# Tuning a helical minibinder against a Truepera DUF2383 protein

A tryptophan sat on one of the target's helices, among leucine, valine, isoleucine and alanine side chains that formed a greasy strip with charged residues nearby. The target was a DUF2383 domain-containing protein from Truepera, and the binder was a 65-residue design with two helices joined by an acidic loop. Every structure and binding effect described here was computed, and none was measured.

Target sequence: MADNSEVIKALNYLIGTCIDGENGYREAADEATSQELKTRLLHLGQQRATFRGELEQEVLRLGGDPKERGSAGAALHRAWINVRDAITGKDDEAILAESQRGERAALDNYEDVLKRDLPAHLKELVARQHEAIQQSYNELQSRQRAS

Starting binder: VLTKRENLILIQLGFERLWEWRHEAEREIFLSGEDDDEEEEEVEEEVEEGESALQSLFRYVQSLD

Modelled complex:
């Protein structure tokens, strides 16, 4: 039986994942050159902000303290972008590849949490968010191949 | 002898590896079930040290003609 502290820890792990994703998509949208790609990346960032909010509500309901910061990976990503820009300039194909890497990492984290013993309503919430992220990941890969 | 561009590509790969290492390290902490803020701080410190080293190399390589 999972107690509230273990459930809160798992939800906060995903809150951090969503914060990283929101920041990453915002930075990617800033760097993208195609207006279509900018718009899509901003929509994906909004999706992560929505997911973050849903998870935060559940942490508060459990009496926990929602995580406010992502991982060090977000800061690392900005430094990484600067080097890539020095190599290629702005490159929408590279931005798409980086976005796919970030989506795979998010899916890993959601899958880890889904292996935990969670109350049924939380498992349903996390599974729905995971499915939406999986669908977005598949769509990004499909666009890469069609081009 | 590597060109400036080739050195920049190696630095880019270094950032990619550091990012992947950080991702896996944080997953291992979560999967272990350990509730240890100290371990998370150690990962953050290692990322900061690695980032600083890679940024120093970046500045050096950019200064080359």
């Amino acid at each position: 039986m999972a107690d509230n502290s273990e459930v809160i820890k798992a939800l906060n792990y995903l809150i951090g994942t969503c914060i990283d994703g929101e920041n990453g998509y915002r930075e990617a949208a800033d760097e993208a050159t195609s207006q279509e790609l900018k718009t899509r990346l901003l929509h994906l960032g909004q999706q992560r902000a929505t997911f973050r909010g849903e998870l935060e509500q559940e942490v508060l309901r459990l009496g926990g303290d929602p995580k406010e910061r992502g991982s060090a990976g977000a800061a690392l990503h900005r430094a990484w972008i600067n080097v890539r820009d020095a190599i290629t300039g702005k490159d929408d194909e590279a931005i798409l590849a980086e976005s796919q890497r970030g989506e795979r990492a998010a899916l890993d984290n959601y899958e880890d949490v889904l292996k935990r013993d969670l109350p049924a309503h939380l498992k349903e919430l996390v599974a729905r968010q995971h499915e939406a992220i999986q669908q977005s990941y598949n769509e990004l890969q499909s666009r890469q191949r069609a081009s | 002898v590597l060109t400036k561009r080739e050195n920049l590509i190696l630095i880019q790969l270094g950032f990619e590896r550091l990012w992947e290492w950080r991702h896996e390290a944080e997953r291992e902490i979560f999967l272990s079930g350990e509730d240890d803020d100290e371990e998370e701080e150690e990962v953050e410190e290692e990322v900061e040290e690695g980032e600083s080293a890679l940024q120093s190399l970046f500045r050096y390589v950019q200064s080359l003609d």

That tryptophan was the target's Trp80. The binder's first helix ran along it, from target Ile87 at one end to Tyr13 and Arg116 at the other, while the second helix lay against target residues from Ala72 to Ala86. Each trial mutated the binder and was compared with the baseline, meaning the best design up to that point.

## Trial 1: E51D

On a quick pass, E51D was predicted to hurt binding badly. Glu51, in the binder's second helix, had rested against target Leu76 and Ala79, and with Asp there the complex could not be placed reliably. Asp holds its charge closer to the backbone and is a poorer helix former, either of which may have been awkward beside this nonpolar patch. Glu51 stayed.

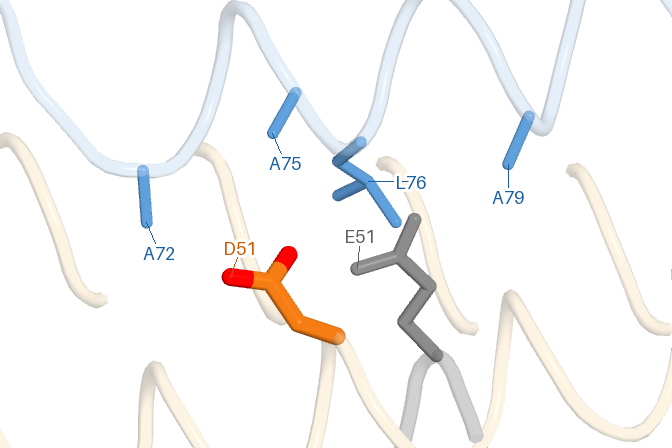
E51D overlaid on the earlier design's pose near target Ala72, Ala75, Leu76 and Ala79, with the old side chain in gray, the new one in orange and the target's residues in blue. Each close-up shows one of several predicted models, with close polar atoms joined by dashes; the text goes by what most predictions agree on, which may be fewer bonds.

## Trial 2: I9Q

Relative to the baseline, I9Q made the predicted interaction much weaker. Ile9, early in the first helix, had leaned on target Ile87. Gln found no lasting contact, and binder Gln12 also slipped off target Arg84. A polar amide was probably a poor partner for an isoleucine, and the mutation was dropped.

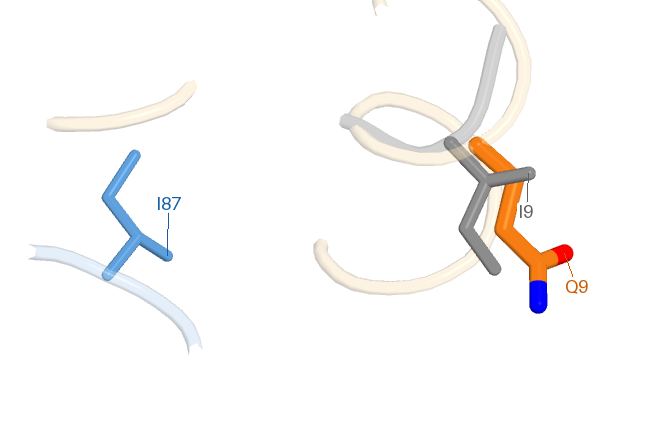
I9Q beside target Ile87.

## Trial 3: R22E

The modelled result for R22E was severely impaired binding. Arg22, in the first helix, had lain against target Ser71 and hydrogen bonded to it, whereas the Glu variant had no dependable binding geometry. Reversing the charge near target Asp20 could have introduced repulsion, though that was only an inference. Arg22 was retained.

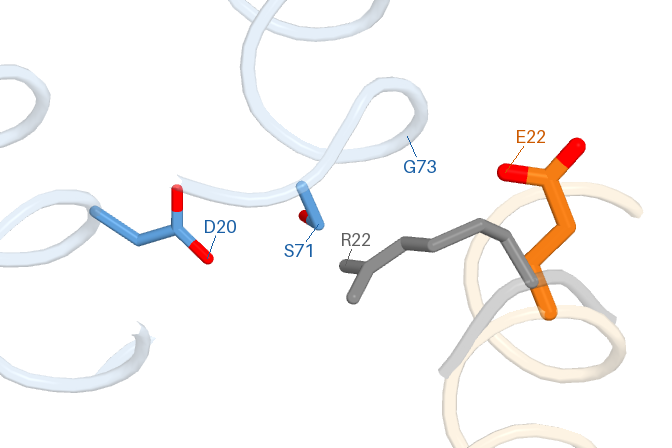
R22E with target Asp20, Ser71 and Gly73.

## Trial 4: I9V

The calculations indicated that I9V strongly disfavored complex formation, so it was discarded. Val keeps the branched hydrocarbon character of Ile but is a carbon shorter, and the variant gave no trustworthy pose. Together with I9Q, this suggested that binder position 9 needed both a nonpolar surface and enough reach to meet target Ile87.

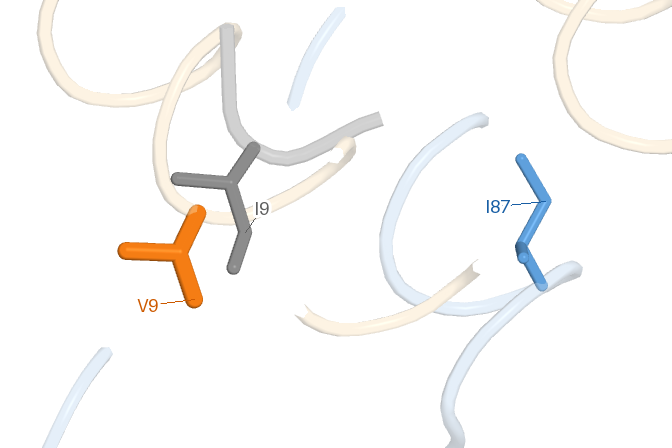
I9V next to target Ile87.

## Trial 5: Q12M

With Q12M, interaction with the target was expected to be heavily disfavored. Gln12, in the first helix, had nestled against target Trp80, Arg84 and Ile87 and hydrogen bonded to the Arg84 backbone. A Met side chain cannot donate that bond, which may have mattered in this setting, but the variant's placement was too uncertain to tell. The baseline was unchanged.

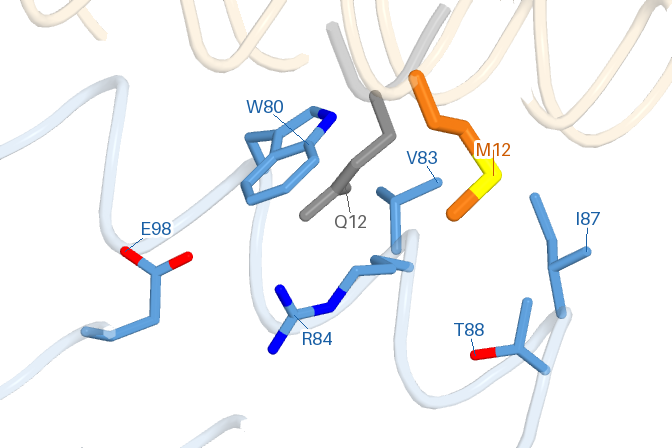
Q12M among target Trp80, Val83, Arg84, Ile87, Thr88 and Glu98.

## Trial 6: R5K

At first look, R5K seemed binding-neutral in the prediction. Arg5, near the binder's N-terminus, had hydrogen bonded to the backbone of target Ile87, and Lys rested against that residue instead. Either long, basic side chain apparently served at this edge of the interface. With nothing gained, Arg5 stayed.

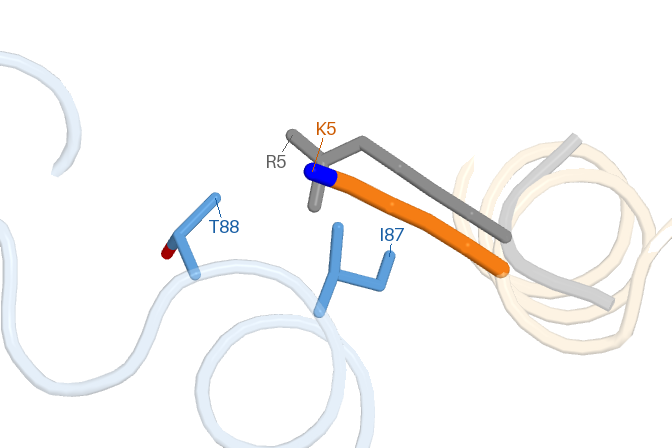
R5K near target Ile87 and Thr88.

## Trial 7: Q12L

Against the baseline, Q12L left the computed interaction far weaker. Leu kept the packing on target Trp80, Arg84 and Ile87 and added Val83, while binder Glu40 formed a salt bridge with target Lys67. The hydrogen bond to the Arg84 backbone was gone, but the contacts otherwise did little to explain so large a drop. Gln12 remained for the next trial.

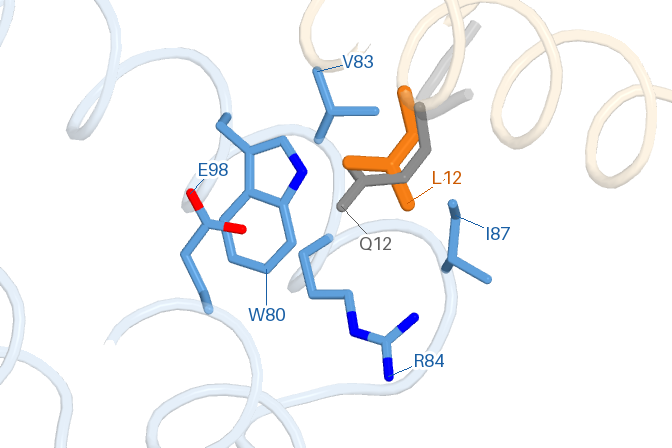
Q12L among target Trp80, Val83, Arg84, Ile87 and Glu98.

## Trial 8: F15L

For F15L, the prediction was improved binding. Phe15, in the middle of the first helix, had covered target Leu76, Ala79, Trp80 and Val83, whereas Leu touched only Ala79 and Val83.

The neighbors rearranged too. Binder Glu16 gained a hydrogen bond to target Trp80, and Gln12 now hydrogen bonded to Arg84 without packing on it. Binder Trp19 left Trp80 and picked up Gly73, and Gln55 eased away from Ala79. The smaller side chain may have let the helices settle together more comfortably. F15L joined the baseline.

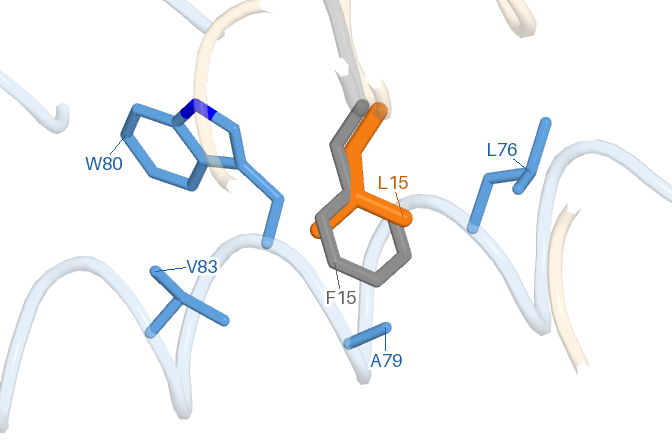
F15L facing target Leu76, Ala79, Trp80 and Val83.

## Trial 9: E34S

Calculations suggested that E34S was neutral toward complex formation. Glu34, in the binder's loop, had made a backbone hydrogen bond to target Lys9, and Ser held no consistent contact. That peripheral link appeared dispensable, and the baseline stood.

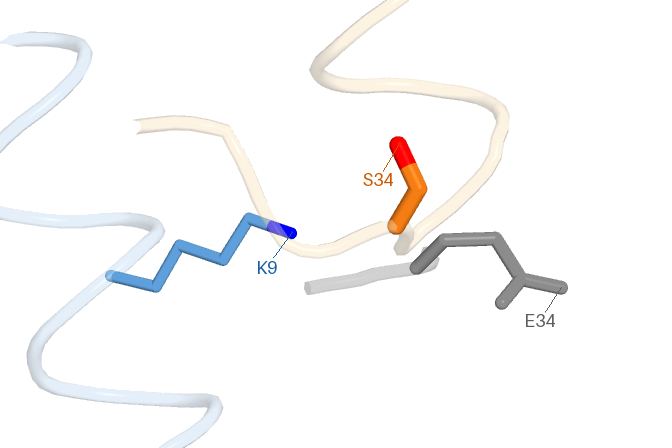
E34S near target Lys9.

## Trial 10: E34D

Under E34D, the predicted interaction was essentially unaffected. Asp preserved the loop's negative charge but only grazed target Lys9, while binder Glu44 picked up a salt bridge to target Arg69. As with Ser, position 34 seemed to matter little, and Glu was kept.

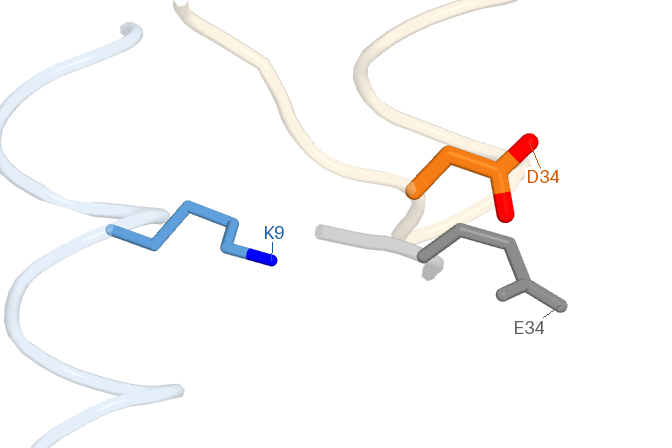
E34D near target Lys9.

## Trial 11: Q12L and Q55M

A quick computational pass on Q12L with Q55M suggested that the pair helped binding. Gln12 had packed on target Trp80 and Ile87 and hydrogen bonded to Arg84. Leu gave up the bond but lay against all of them, plus Val83. In the second helix, Gln55 had only brushed target Ala79, while Met settled onto Ala79 and Val83.

Both mutations put nonpolar surface around Val83, a plausible source of the gain. However, Q12L alone had fared very poorly while Phe15 was present, so its effect may have depended on Leu15, Met55 or both. Q55M was never tried alone, and neither mutation could be credited separately. Both were carried forward.

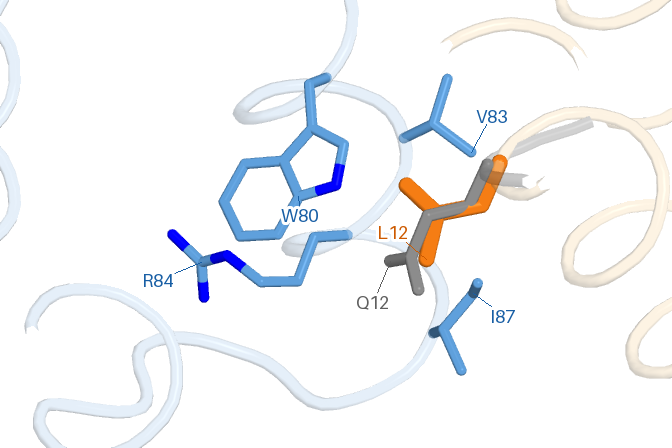
Q12L, one mutation of the pair, with target Trp80, Val83, Arg84 and Ile87.

## Trial 12: W19M

Compared with the baseline, W19M made the modelled interaction stronger. Trp19, in the first helix, had spread over target Gly73, Leu76, Arg101 and Ala105. Met kept Leu76 and turned to His77 and Trp80, and binder Leu15 now reached Leu76 and Trp80 as well.

Farther along, binder Arg22 traded its hydrogen bond to target Ser71 for a salt bridge with Asp20, and binder His23 and Arg27 lost a hydrogen bond and packing, respectively, with target Asp108. A slim, flexible side chain probably fitted around Trp80 better than a rigid indole did. W19M entered the baseline.

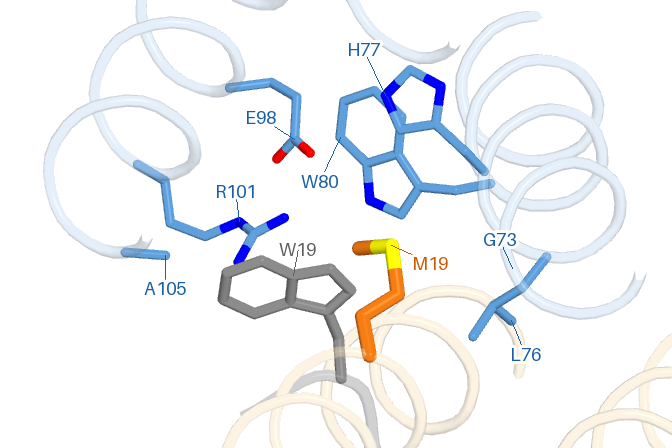
W19M with target Gly73, Leu76, His77, Trp80, Glu98, Arg101 and Ala105.

## Trial 13: D36T and E51T

The computed outcome for D36T with E51T was more or less unaltered binding. Asp36, in the loop, had just skimmed target Lys9, and Thr made no persistent contact. Thr51 only lightly touched target Ala75, Leu76 and Ala79, where Glu had packed on the latter two. Binder Phe30 also lost its packing on Lys9.

A short, uncharged residue was thus tolerated at position 51 in this pairing, hinting that length alone had not been the trouble with Asp. Neither mutation was adopted.

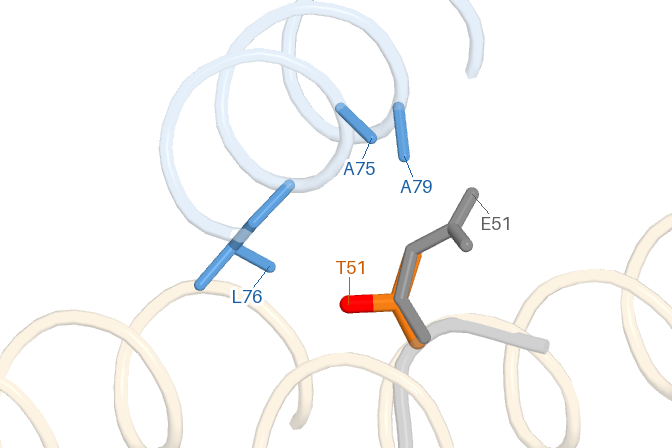
E51T, one mutation of the pair, facing target Ala75, Leu76 and Ala79.

## Trial 14: E44D

According to the calculations, E44D disfavored complex formation. Glu44, in the second helix, had lain against target Gly70 and Ala72 and hydrogen bonded to the backbone of Ser71 and Ala72. Asp packed on Ser71 and Ala72 but kept only the bond to Ala72.

Binder Arg22 went back from target Asp20 to Ser71, and Leu15 lost target Leu76, although His23 and Arg27 recovered their contacts with target Asp108. Glu's extra reach likely suited the exposed backbone where this target helix began, and it was retained.

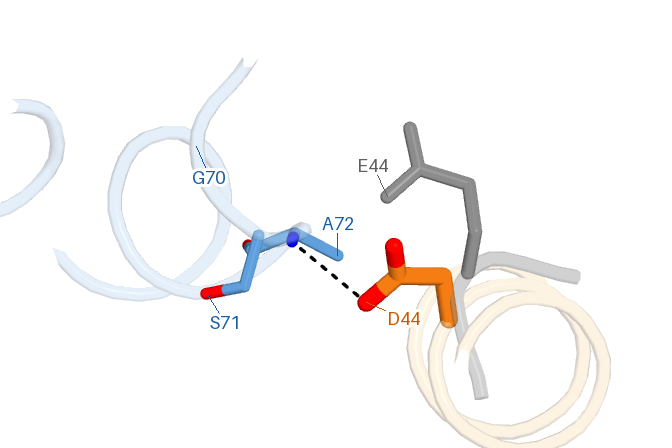
E44D beside target Gly70, Ser71 and Ala72.

## Trial 15: L15Y

With L15Y in place, the interaction was predicted to be strongly disfavored. Tyr touched the same target residues as Leu: Leu76, Ala79, Trp80 and Val83. Elsewhere, binder His23 gained a hydrogen bond to target Asp108 and Phe58 reached Asn82, but the salt bridges from binder Arg22 to target Asp20 and from binder Glu26 to target Arg69 disappeared.

Since Leu had also beaten Phe, an aromatic ring was probably too bulky here, and a hydroxyl would be costly to bury. Leu15 stayed.

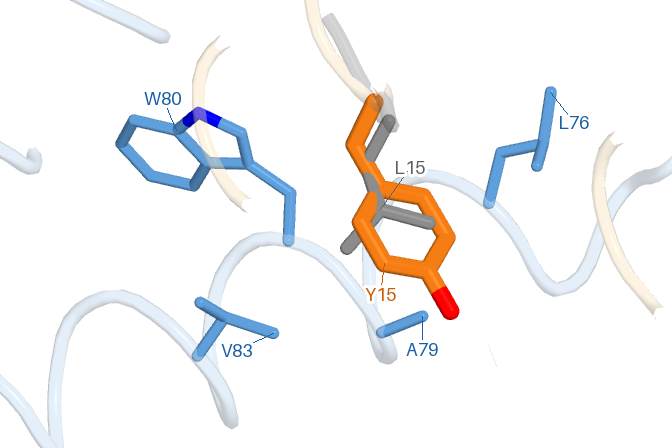
L15Y facing target Leu76, Ala79, Trp80 and Val83.

## Trial 16: F30L

A first pass on F30L predicted serious harm to binding. Phe30, at the end of the first helix, had contacted target Lys9, Ala10, Tyr13, Asp112, Val113 and Arg116. Leu lost Ala10, Asp112 and Val113, though it kept the backbone hydrogen bond to Arg116 and added one to Lys9. This pocket between target helices seemed to need the broader ring to fill it, so Phe30 was kept.

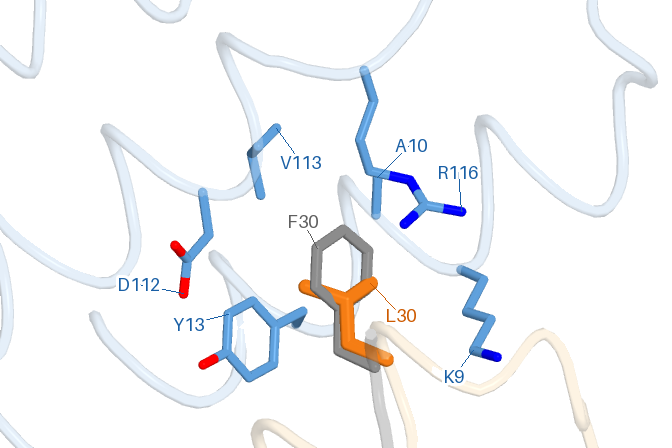
F30L among target Lys9, Ala10, Tyr13, Asp112, Val113 and Arg116.

## Trial 17: H23Y

Next to the baseline, H23Y made the predicted interaction neither clearly stronger nor weaker. Like His23, Tyr rested on target Ala105 from the first helix, and it added a hydrogen bond to Asn109. Meanwhile binder Phe30 lost its packing on target Asp112 and its backbone bond to Arg116. The gain and losses may have cancelled, and His23 remained.

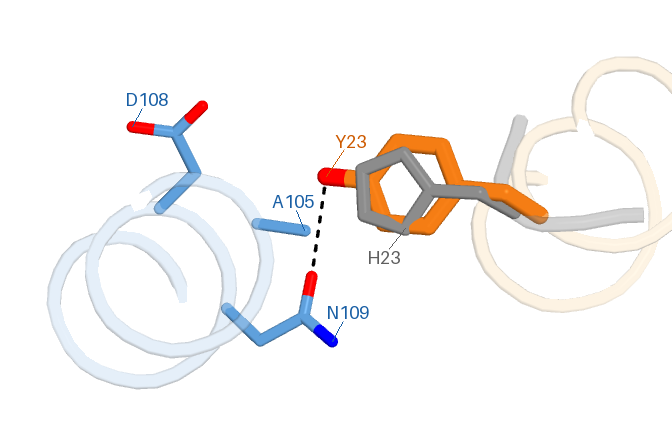
H23Y near target Ala105, Asp108 and Asn109.

## Trial 18: E44I and F58P

The prediction for E44I with F58P was greatly impaired binding, and no credible pose emerged. The Ile side chain could not replace Glu44's hydrogen bonds to the backbone of target Ser71 and Ala72. Pro removed the Phe58 ring that had covered target Val83 and Ala86, and it risked kinking the second helix. Either mutation could have been responsible, and both were discarded.

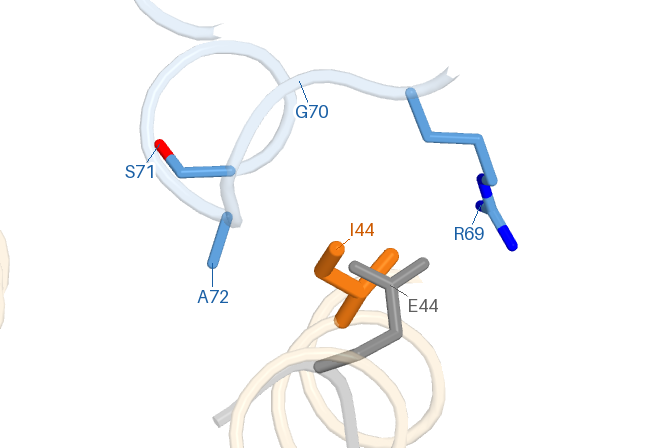
E44I, one mutation of the pair, with target Arg69, Gly70, Ser71 and Ala72.

## The resulting design

The best design overall was the one from trial 12, carrying Q12L, F15L, W19M and Q55M. It was predicted to bind far better than the starting design, and its interface was modelled with confidence.

Final binder: VLTKRENLILILLGLERLMEWRHEAEREIFLSGEDDDEEEEEVEEEVEEGESALMSLFRYVQSLD

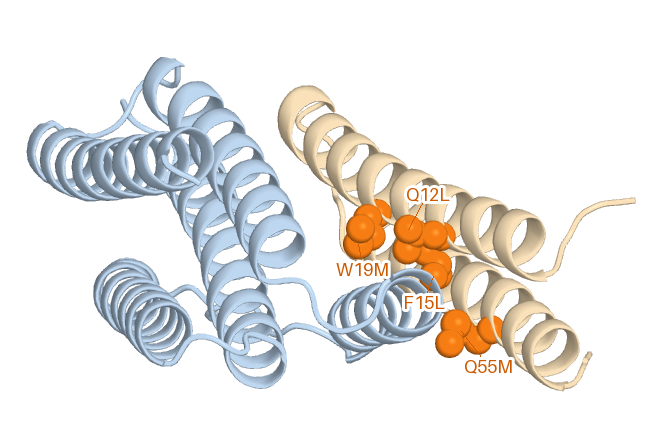
The whole final complex, with the target in pale blue, the binder in pale orange and the side chains that differ from the start as orange spheres.

## What the predictions favored for this target

The predictions favored nonpolar, nonaromatic side chains against the target strip of Leu76, Ala79, Trp80, Val83 and Ile87. On the binder, that meant Ile at position 9, Leu at 15 and Met at 19, with Leu12 and Met55 supported only as a pair on the Leu15 background. The pocket by target Tyr13 and Val113 differed, preferring the ring of binder Phe30 to Leu.

Around that core, the modelled interface favored binder Arg22 near target Asp20, and binder Glu44 reaching the backbone of target Ser71 and Ala72. Binder positions 5, 23 and 34 tolerated the substitutions tried, as did 36 and 51 when both became Thr.

The changes to avoid, by these predictions, were aromatic bulk at binder positions 15 and 19, a shorter or polar residue at 9, Glu at 22, Asp at 44 or 51, Leu at 30, and Leu or Met at 12 as a lone change to the starting design. Proline in the second helix was also suspect, although it was only tried alongside another mutation.